# Minibinder design against a Porphyromonas leucine-rich repeat protein

The target is a leucine-rich repeat domain-containing protein from Porphyromonas.

Target sequence: MIGCKYFMCRVLPSLTIPDSVTAIGDFAFGRCESLTSLTIPNSVTSIRDWTLSWCFSLTSLTIPDSVTSMGQGALYGCDNLNQSTREELEHRFGERIFWYVC

Starting binder sequence: SPEDYINEMKKAMKEFFSAVQGIEPDDTDSVKELRDEVKEIFKSLINDEELDSEEMKELMRKVADLFDFGVDRELEKRKKAAA

Here is the predicted structure of the unmutated complex.
Amino acid sequence: MIGCKYFMCRVLPSLTIPDSVTAIGDFAFGRCESLTSLTIPNSVTSIRDWTLSWCFSLTSLTIPDSVTSMGQGALYGCDNLNQSTREELEHRFGERIFWYVC
Amino acid sequence: SPEDYINEMKKAMKEFFSAVQGIEPDDTDSVKELRDEVKEIFKSLINDEELDSEEMKELMRKVADLFDFGVDRELEKRKKAAA
């Protein structure tokens, strides 16, 4: 599992996640402000809470079919994510990944 | 356990951002009062003497910083909405 290793990596424009990673932990990429895109490898089955929170430069994101769960707020504050990606991910995982649900 | 501390912080963050949705856009005082309440919770958790993992306390401080950043963005959004 990748934990919070990259938490607040504010200057990195891109990241490569190793194919050995099976889970991405809480806050793992929180406030990675410069990150414009991220590709999740097919080895990943779960993405936890607040994982990409406030990655406000993120415009594209591919979540492979192997991922069966995405945590609450995982994409909270990703204001620049392109609309087709937002709609697709909301359909797959519910709106809770972008907001909390009360 | 140390994970319980992070779970309490996540719970407080979730409750904050949920409650803020019910506050009028021009009522920044109520948002700041909720922020102060959450910050006291974080302070209590970080300073808890029962937690003896400095690695976990460092993570908790980073999560508190993330919360502050998120609230600043919410207040900025509200300032634009009230204009």

All structures and binding effects described here are predicted by computation, not measured in a laboratory.

## Helix 1 and the target's aromatic loops

The first mutant combines p.Phe17Val, p.Ser18Tyr and p.Gln21Trp in binder helix 1 with p.Lys62Phe in helix 3, and it is predicted to bind far worse than the starting design. Binder Phe17 originally rests against target Trp50, Trp54, Tyr76 and Tyr100, an aromatic surface that a small valine would probably cover poorly. The mutant yields no reliable model of the complex, so no single edit can be blamed. The starting design remains the incumbent, the design on which the next mutant is built.

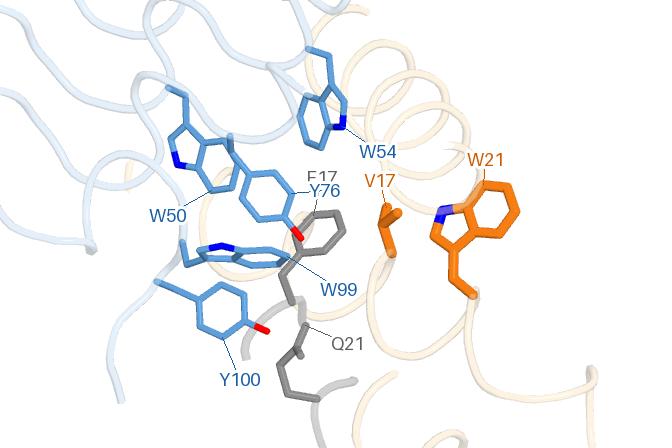
Edits p.Phe17Val and p.Gln21Trp overlaid on the earlier pose, with old side chains in gray, new ones in orange, and target Trp50, Trp54, Tyr76, Trp99 and Tyr100 in blue. Each close-up shows one of several predicted models, with close polar atoms joined by dashes; the description keeps to bonds found in a majority of the models.

With p.Ser18Asp alone, predicted affinity is essentially unchanged. The serine only grazes target Tyr100 and Cys102, whereas the aspartate lies against target Trp99. Binder Lys14 also reaches that tryptophan, but binder Phe17 loses target Tyr100. These shifts may cancel, and the edit is not kept.

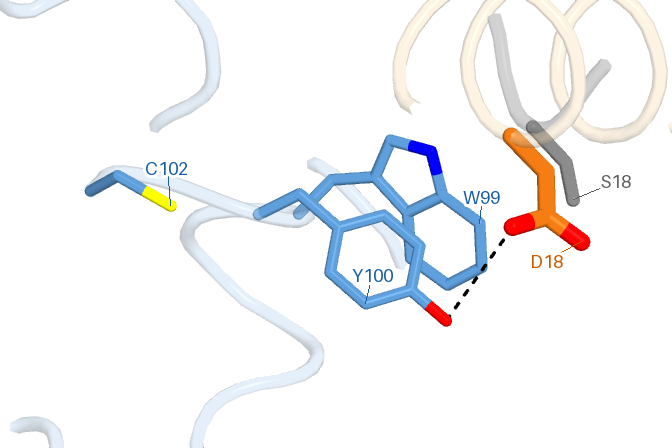
Edit p.Ser18Asp with target Trp99, Tyr100 and Cys102.

The helix 1 mutant p.Lys10Tyr, p.Lys14Phe, p.Phe17Trp and p.Gln21Leu is strongly disfavored by the calculation and is dropped. In the incumbent, Lys10 forms salt bridges with target Asp26 and Asp49, which neutral tyrosine cannot do. Extra bulk at positions 14 and 17 could also crowd the interface, but without a dependable pose both explanations are conjecture.

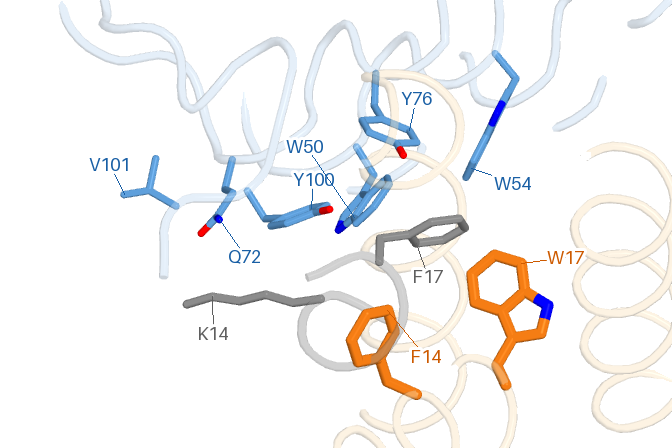
Edits p.Phe17Trp and p.Lys14Phe overlaid on the earlier pose, near target Trp50, Trp54, Gln72 and Tyr76.

The edit p.Ile6Leu, earlier in helix 1, performs about as well as the incumbent in silico. Both side chains merely brush target Phe27, so exchanging these similar hydrophobic groups appears to matter little. Ile6 stays in the binder.

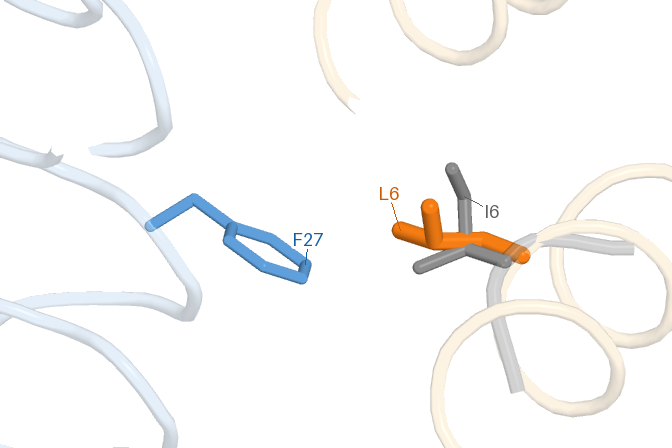
Edit p.Ile6Leu beside target Phe27.

## Helices 1 and 3, from target Asp79 to Asp26

Pairing p.Lys14Ser in helix 1 with p.Arg73Tyr in helix 3 increases predicted affinity, and this mutant becomes the incumbent. Binder Ser14 hydrogen-bonds to target Gln72, which the lysine simply leans on. Binder Arg73 contacts target Phe56 and forms a salt bridge with target Asp79; the tyrosine keeps both partners, replaces the salt bridge with a hydrogen bond and adds target Trp54. A ring tipped with a hydroxyl plausibly suits this mix of aromatic and acidic groups, although the two edits are not tested apart. Elsewhere, binder Lys62 loses target Met8.

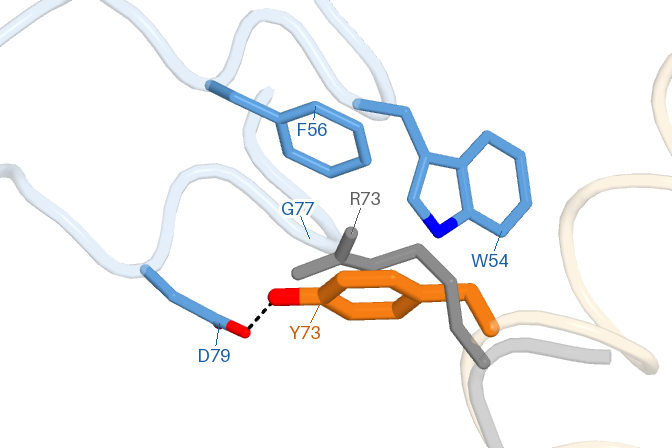
Edit p.Arg73Tyr with target Trp54, Phe56, Gly77 and Asp79.

The helix 3 mutant p.Val63Phe is expected to be a weaker binder and is set aside. Valine touches both Phe7 and Phe27 of the target, while phenylalanine retains only Phe27. That target ring also gains binder Leu59 as a neighbor and loses binder Met13, which suggests that the larger side chain disturbs the surrounding fit.

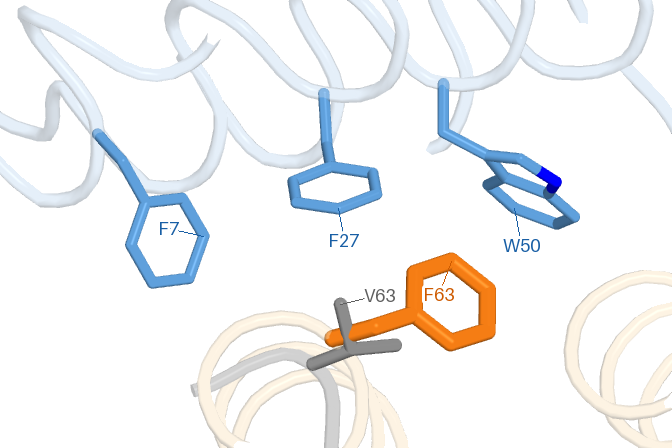
Edit p.Val63Phe with target Phe7, Phe27 and Trp50.

A mutant carrying p.Phe42Met in helix 2 and p.Leu59Phe, p.Lys62Phe and p.Leu75Ile in helix 3 outperforms the incumbent in silico, and all four edits are carried forward. Binder position 59 shifts from target Cys4 and Phe7 to target Phe27. Position 62 leaves target Phe7 for light contact with target Phe27 and Gly30. Positions 42 and 75 have no persistent target contact before or after. Gathering aromatic rings around target Phe27 may help, but an effect within the binder's own fold cannot be excluded.

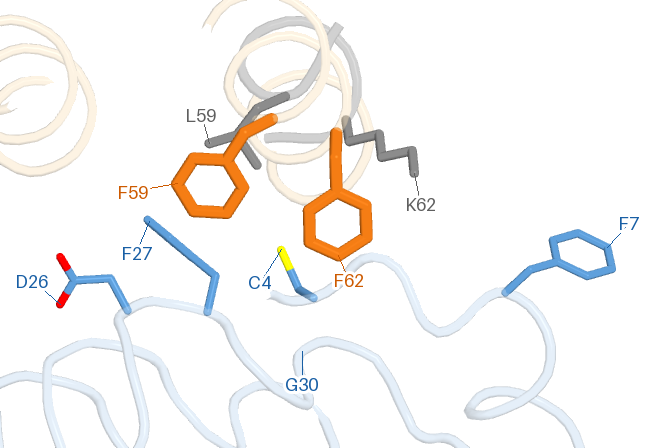
Edits p.Leu59Phe and p.Lys62Phe with target Cys4, Phe7, Asp26, Phe27 and Gly30.

When p.Glu3Arg in helix 1 joins p.Glu55Gln, p.Val63Thr and p.Phe69Ile in helix 3, predicted affinity decreases sharply, and the incumbent stands. The edits remove the negative charges that pair binder Glu3 with target Arg48 and binder Glu55 with target Lys5. They also make position 63 more polar beside target Phe27 and take away the position 69 ring that lies on target Arg31, Glu33, Trp54 and Phe56. Any of these could contribute, and the mutant cannot be placed on the target with confidence.

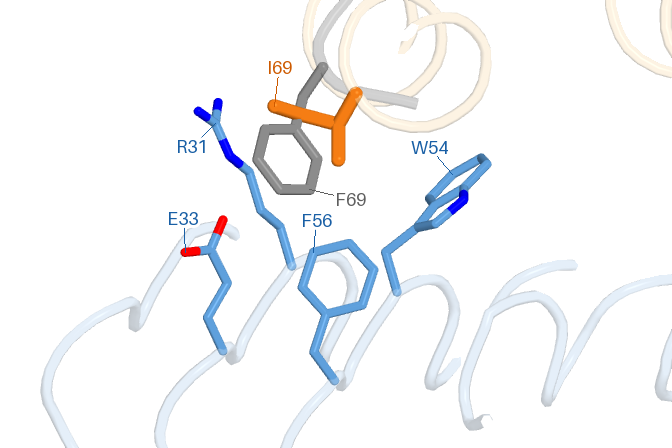
Edit p.Phe69Ile with target Arg31, Glu33, Trp54 and Phe56.

The single helix 1 edit p.Lys10Arg is favored by the calculation and enters the incumbent. Like lysine, arginine lies against target Asp26, Phe27 and Asp49, close to the like charge of target Arg48. It keeps the salt bridge to Asp26 but not the one to Asp49, so its own contacts do not explain the gain. The benefit may be indirect, since binder Phe59 and Phe62 now reach target Phe7, and Phe62 settles against target Gly30.

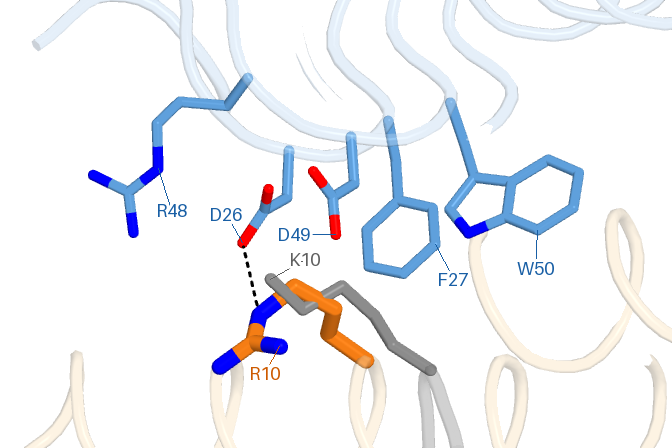
Edit p.Lys10Arg with target Asp26, Phe27, Arg48, Asp49 and Trp50.

## The surface around target Trp54 and Phe56

Together, p.Arg10Lys, the loop edit p.Asp52Glu, p.Phe69Pro and p.Tyr73Arg give a mutant that is predicted to bind far worse, and none is retained. No trustworthy pose emerges. Two edits undo earlier changes, including the binder tyrosine that now spans target Trp54, Phe56, Tyr76, Gly77 and Asp79. Proline at position 69 removes another interface ring and, lacking a backbone amide hydrogen, may distort helix 3. Binder Asp52 has no lasting target contact to lose.

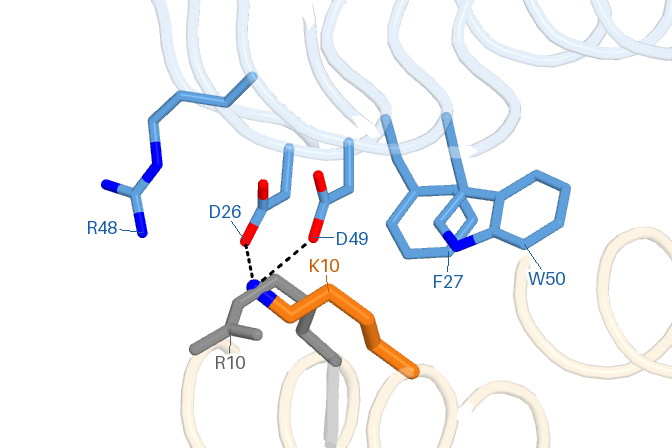
Edit p.Arg10Lys with target Asp26, Phe27, Arg48, Asp49 and Trp50.

The pair p.Phe17Asp and p.Glu74Leu underperforms by a wide margin in silico and is discarded. In the incumbent, Phe17 sits among target Trp50, Trp54 and Trp99, while Glu74 in helix 3 hydrogen-bonds to target Tyr76 and touches target Trp99. Burying a carboxylate among tryptophans is likely to be costly, and a leucine side chain cannot hydrogen-bond. The mutant's binding mode is unresolved, as is each edit's share of the loss.

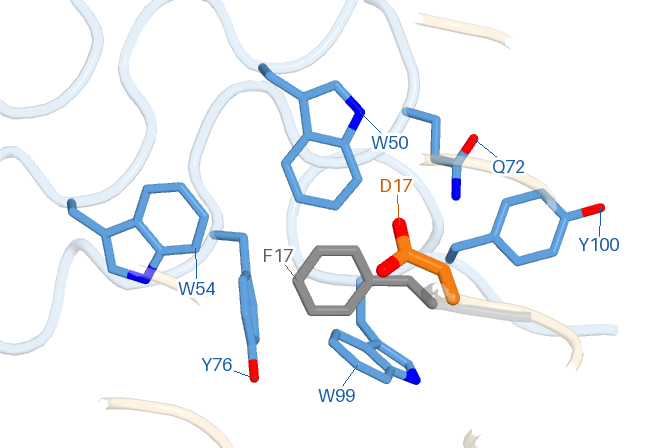
Edit p.Phe17Asp overlaid on the earlier pose, near target Trp50, Trp54, Tyr76 and Trp99.

With p.Ile6Val, p.Phe59Gln, p.Phe69Tyr and p.Glu74Leu, the design is expected to be a much weaker binder, so the incumbent is unchanged. Binder Gln59 keeps target Cys4 but gives up target Phe7 and Phe27. Binder Leu74 loses the hydrogen bond to target Tyr76 and the contact with target Trp99, and position 6 loses its faint contacts. Binder Tyr69 meets the same target residues as the phenylalanine: Arg31, Trp54 and Phe56. The visible losses thus point toward positions 59 and 74, without isolating either.

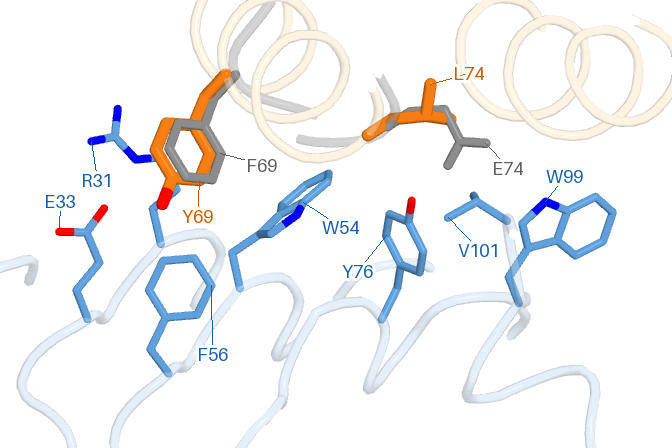
Edits p.Phe69Tyr and p.Glu74Leu with target Arg31, Trp54, Phe56, Tyr76 and Trp99.

The combination of p.Phe17Ile with the helix 3 edits p.Glu58Met, p.Gly70Trp and p.Glu74Gln is heavily disfavored by the calculation and is not adopted. It gives no credible bound arrangement, so only the old contacts offer clues. Isoleucine removes the binder ring facing the target's tryptophans, and a tryptophan may not fit where binder Gly70 skims target Trp54. The other edits alter side chains that meet target Phe7, Tyr76 and Trp99.

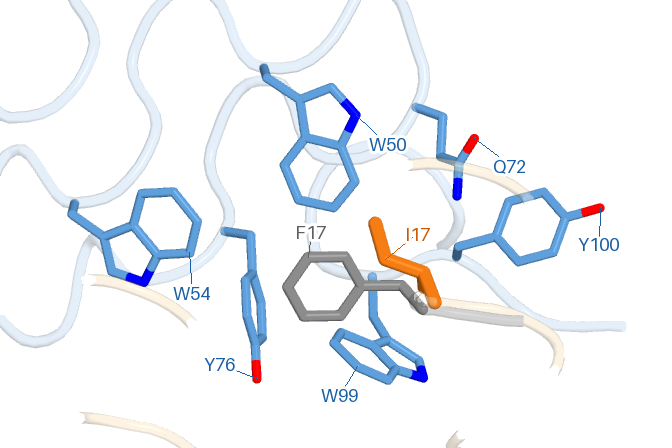
Edit p.Phe17Ile overlaid on the earlier pose, near target Trp50, Trp54, Tyr76 and Trp99.

On its own, p.Tyr73Met greatly decreases predicted affinity. Methionine still reaches target Trp54 and Phe56, but it loses target Tyr76, Gly77 and Asp79, including the hydrogen bond to the aspartate. Binder Arg10 also packs less closely with target Asp26. Hydrophobic character alone seems insufficient at position 73, where the broad ring and polar tip of tyrosine serve both parts of the site. The tyrosine is kept.

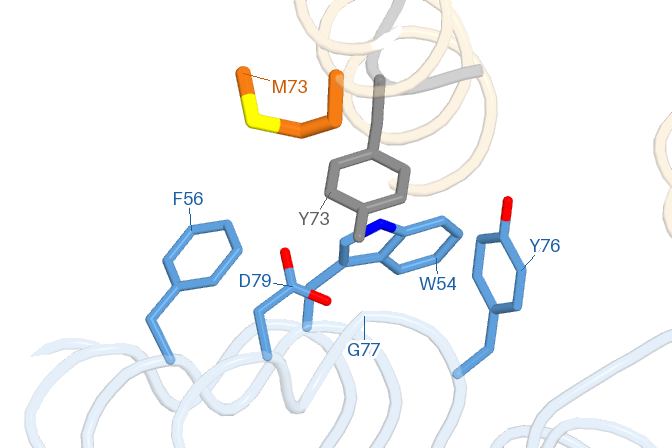
Edit p.Tyr73Met with target Trp54, Phe56, Tyr76, Gly77 and Asp79.

## The region between target Phe27 and Trp54

The mutant p.Leu66Gln, midway along helix 3, is predicted to bind much worse and is rejected. Leucine contacts target Phe27, Gly30, Arg31 and Trp54, whereas glutamine holds only Gly30 and Arg31. Binder Phe62 also slips away from target Gly30. The loss of both aromatic partners suggests that a polar amide is a poor match for this hydrophobic site.

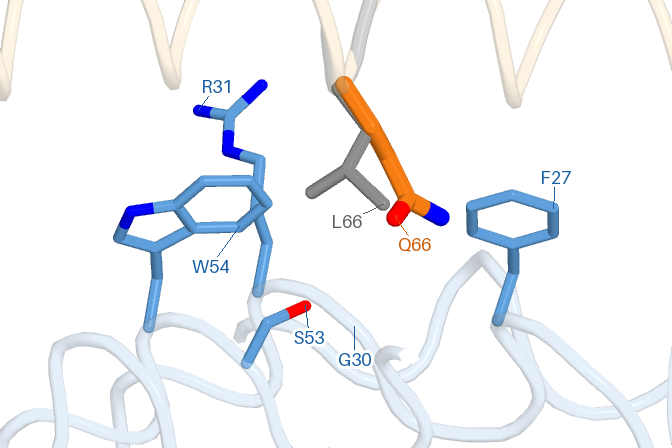
Edit p.Leu66Gln with target Phe27, Gly30, Arg31, Ser53 and Trp54.

At the same position, p.Leu66Phe underperforms the incumbent in silico, though less severely than glutamine. The ring keeps all of leucine's partners and adds target Trp50, yet binder Phe59 loses target Cys4 and binder Phe62 loses target Gly30. The site appears to prefer a hydrophobic group of moderate size, with extra bulk displacing its neighbors. Leucine remains.

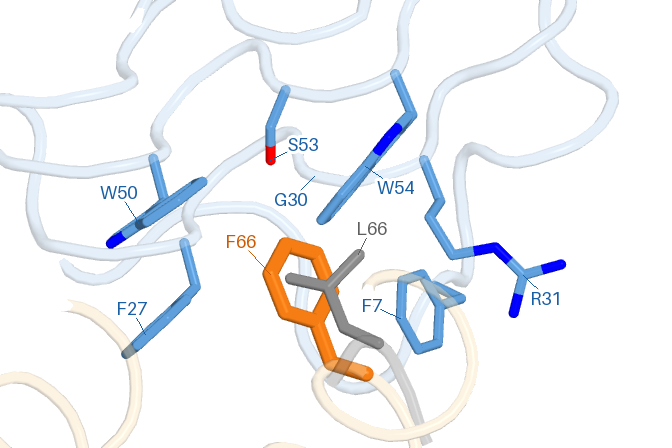
Edit p.Leu66Phe with target Phe27, Gly30, Arg31, Trp50 and Trp54.

## Helix 1 along target Asp49, Trp50 and Trp99

After p.Arg10Lys, p.Ser18Asn, p.Gln21Lys and p.Phe69Ala are introduced together, predicted affinity decreases steeply, and the incumbent holds. Binder position 18 loses target Tyr100, and position 21 loses both target Trp99 and a hydrogen bond to the target's Tyr100 backbone. Binder Ala69 still touches target Arg31 but falls short of Trp54 and Phe56, while binder Tyr73 parts from target Tyr76. Binder Lys10 regains its salt bridge to target Asp49, which apparently cannot offset the lost aromatic contacts.

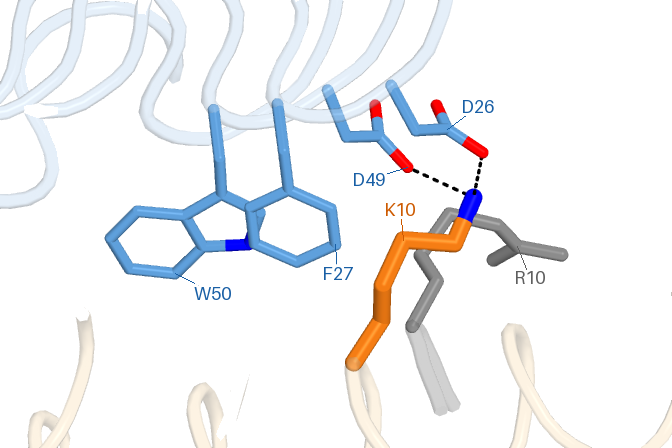
Edit p.Arg10Lys with target Asp26, Phe27, Asp49 and Trp50.

The mutant p.Ser14Asn is expected to be a stronger binder and becomes the incumbent. By this stage, the serine makes only glancing contact with target Asp49, Trp50, Gln72 and Tyr100. Asparagine hydrogen-bonds to target Asp49 and Trp50, probably because its amide reaches farther and can both donate and accept. Binder Ser18 also gains target Trp99, while binder Phe59 loses target Cys4.

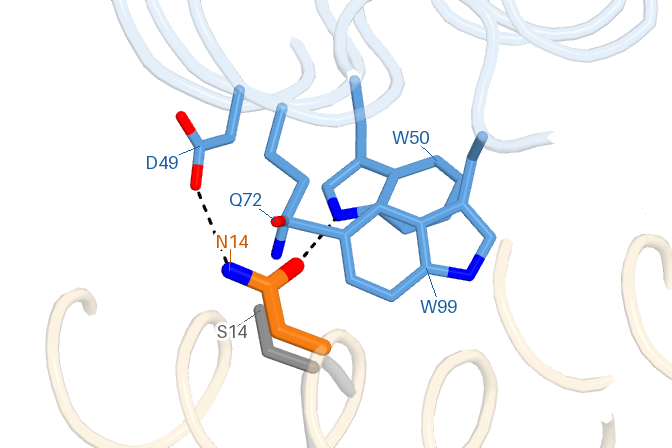
Edit p.Ser14Asn with target Asp49, Trp50, Gln72 and Trp99.

## The whole interface

This incumbent is the best design overall and is predicted to bind far better than the start, with a confidently modelled interface. Relative to the starting sequence, it carries p.Lys10Arg, p.Lys14Asn, p.Phe42Met, p.Leu59Phe, p.Lys62Phe, p.Arg73Tyr and p.Leu75Ile.

Final binder sequence: SPEDYINEMRKAMNEFFSAVQGIEPDDTDSVKELRDEVKEIMKSLINDEELDSEEMKEFMRFVADLFDFGVDYEIEKRKKAAA

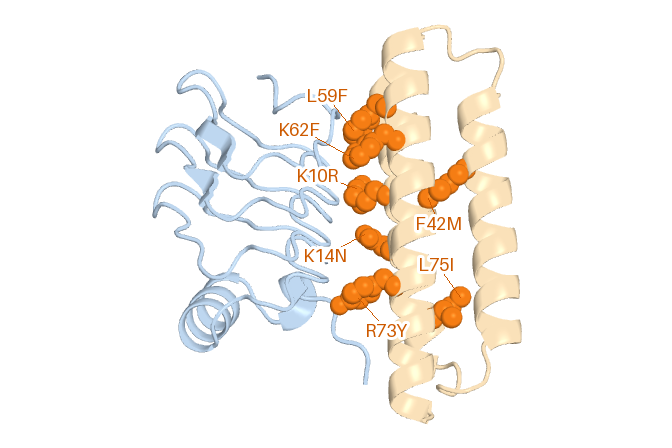
The final complex, with the target in pale blue, the binder in pale orange and side chains that differ from the start as orange spheres.

The predictions favor a binder that covers the target's aromatic loops with a hydrophobic face formed by helices 1 and 3. Binder Met13, Phe59, Phe62, Val63 and Leu66 surround target Phe27. Binder Phe17 meets target Trp50, Trp54 and Trp99, and binder Phe69 lies on target Arg31, Trp54 and Phe56. Every mutant that replaces Phe17 or Phe69 is predicted to bind far worse, although each also carries other edits.

Around this core, the calculation favors polar groups that reach specific partners: arginine at binder position 10 for target Asp26, asparagine at 14 for target Asp49 and Trp50, and tyrosine at 73 for target Asp79 and the nearby rings. Glutamate at 74, which hydrogen-bonds to target Tyr76, also appears worth keeping, though it is never edited alone.

The choices to avoid, according to the predictions, are glutamine at position 66, methionine in place of the tyrosine at 73, and phenylalanine at 63 or 66, where the smaller valine and leucine appear to fit better.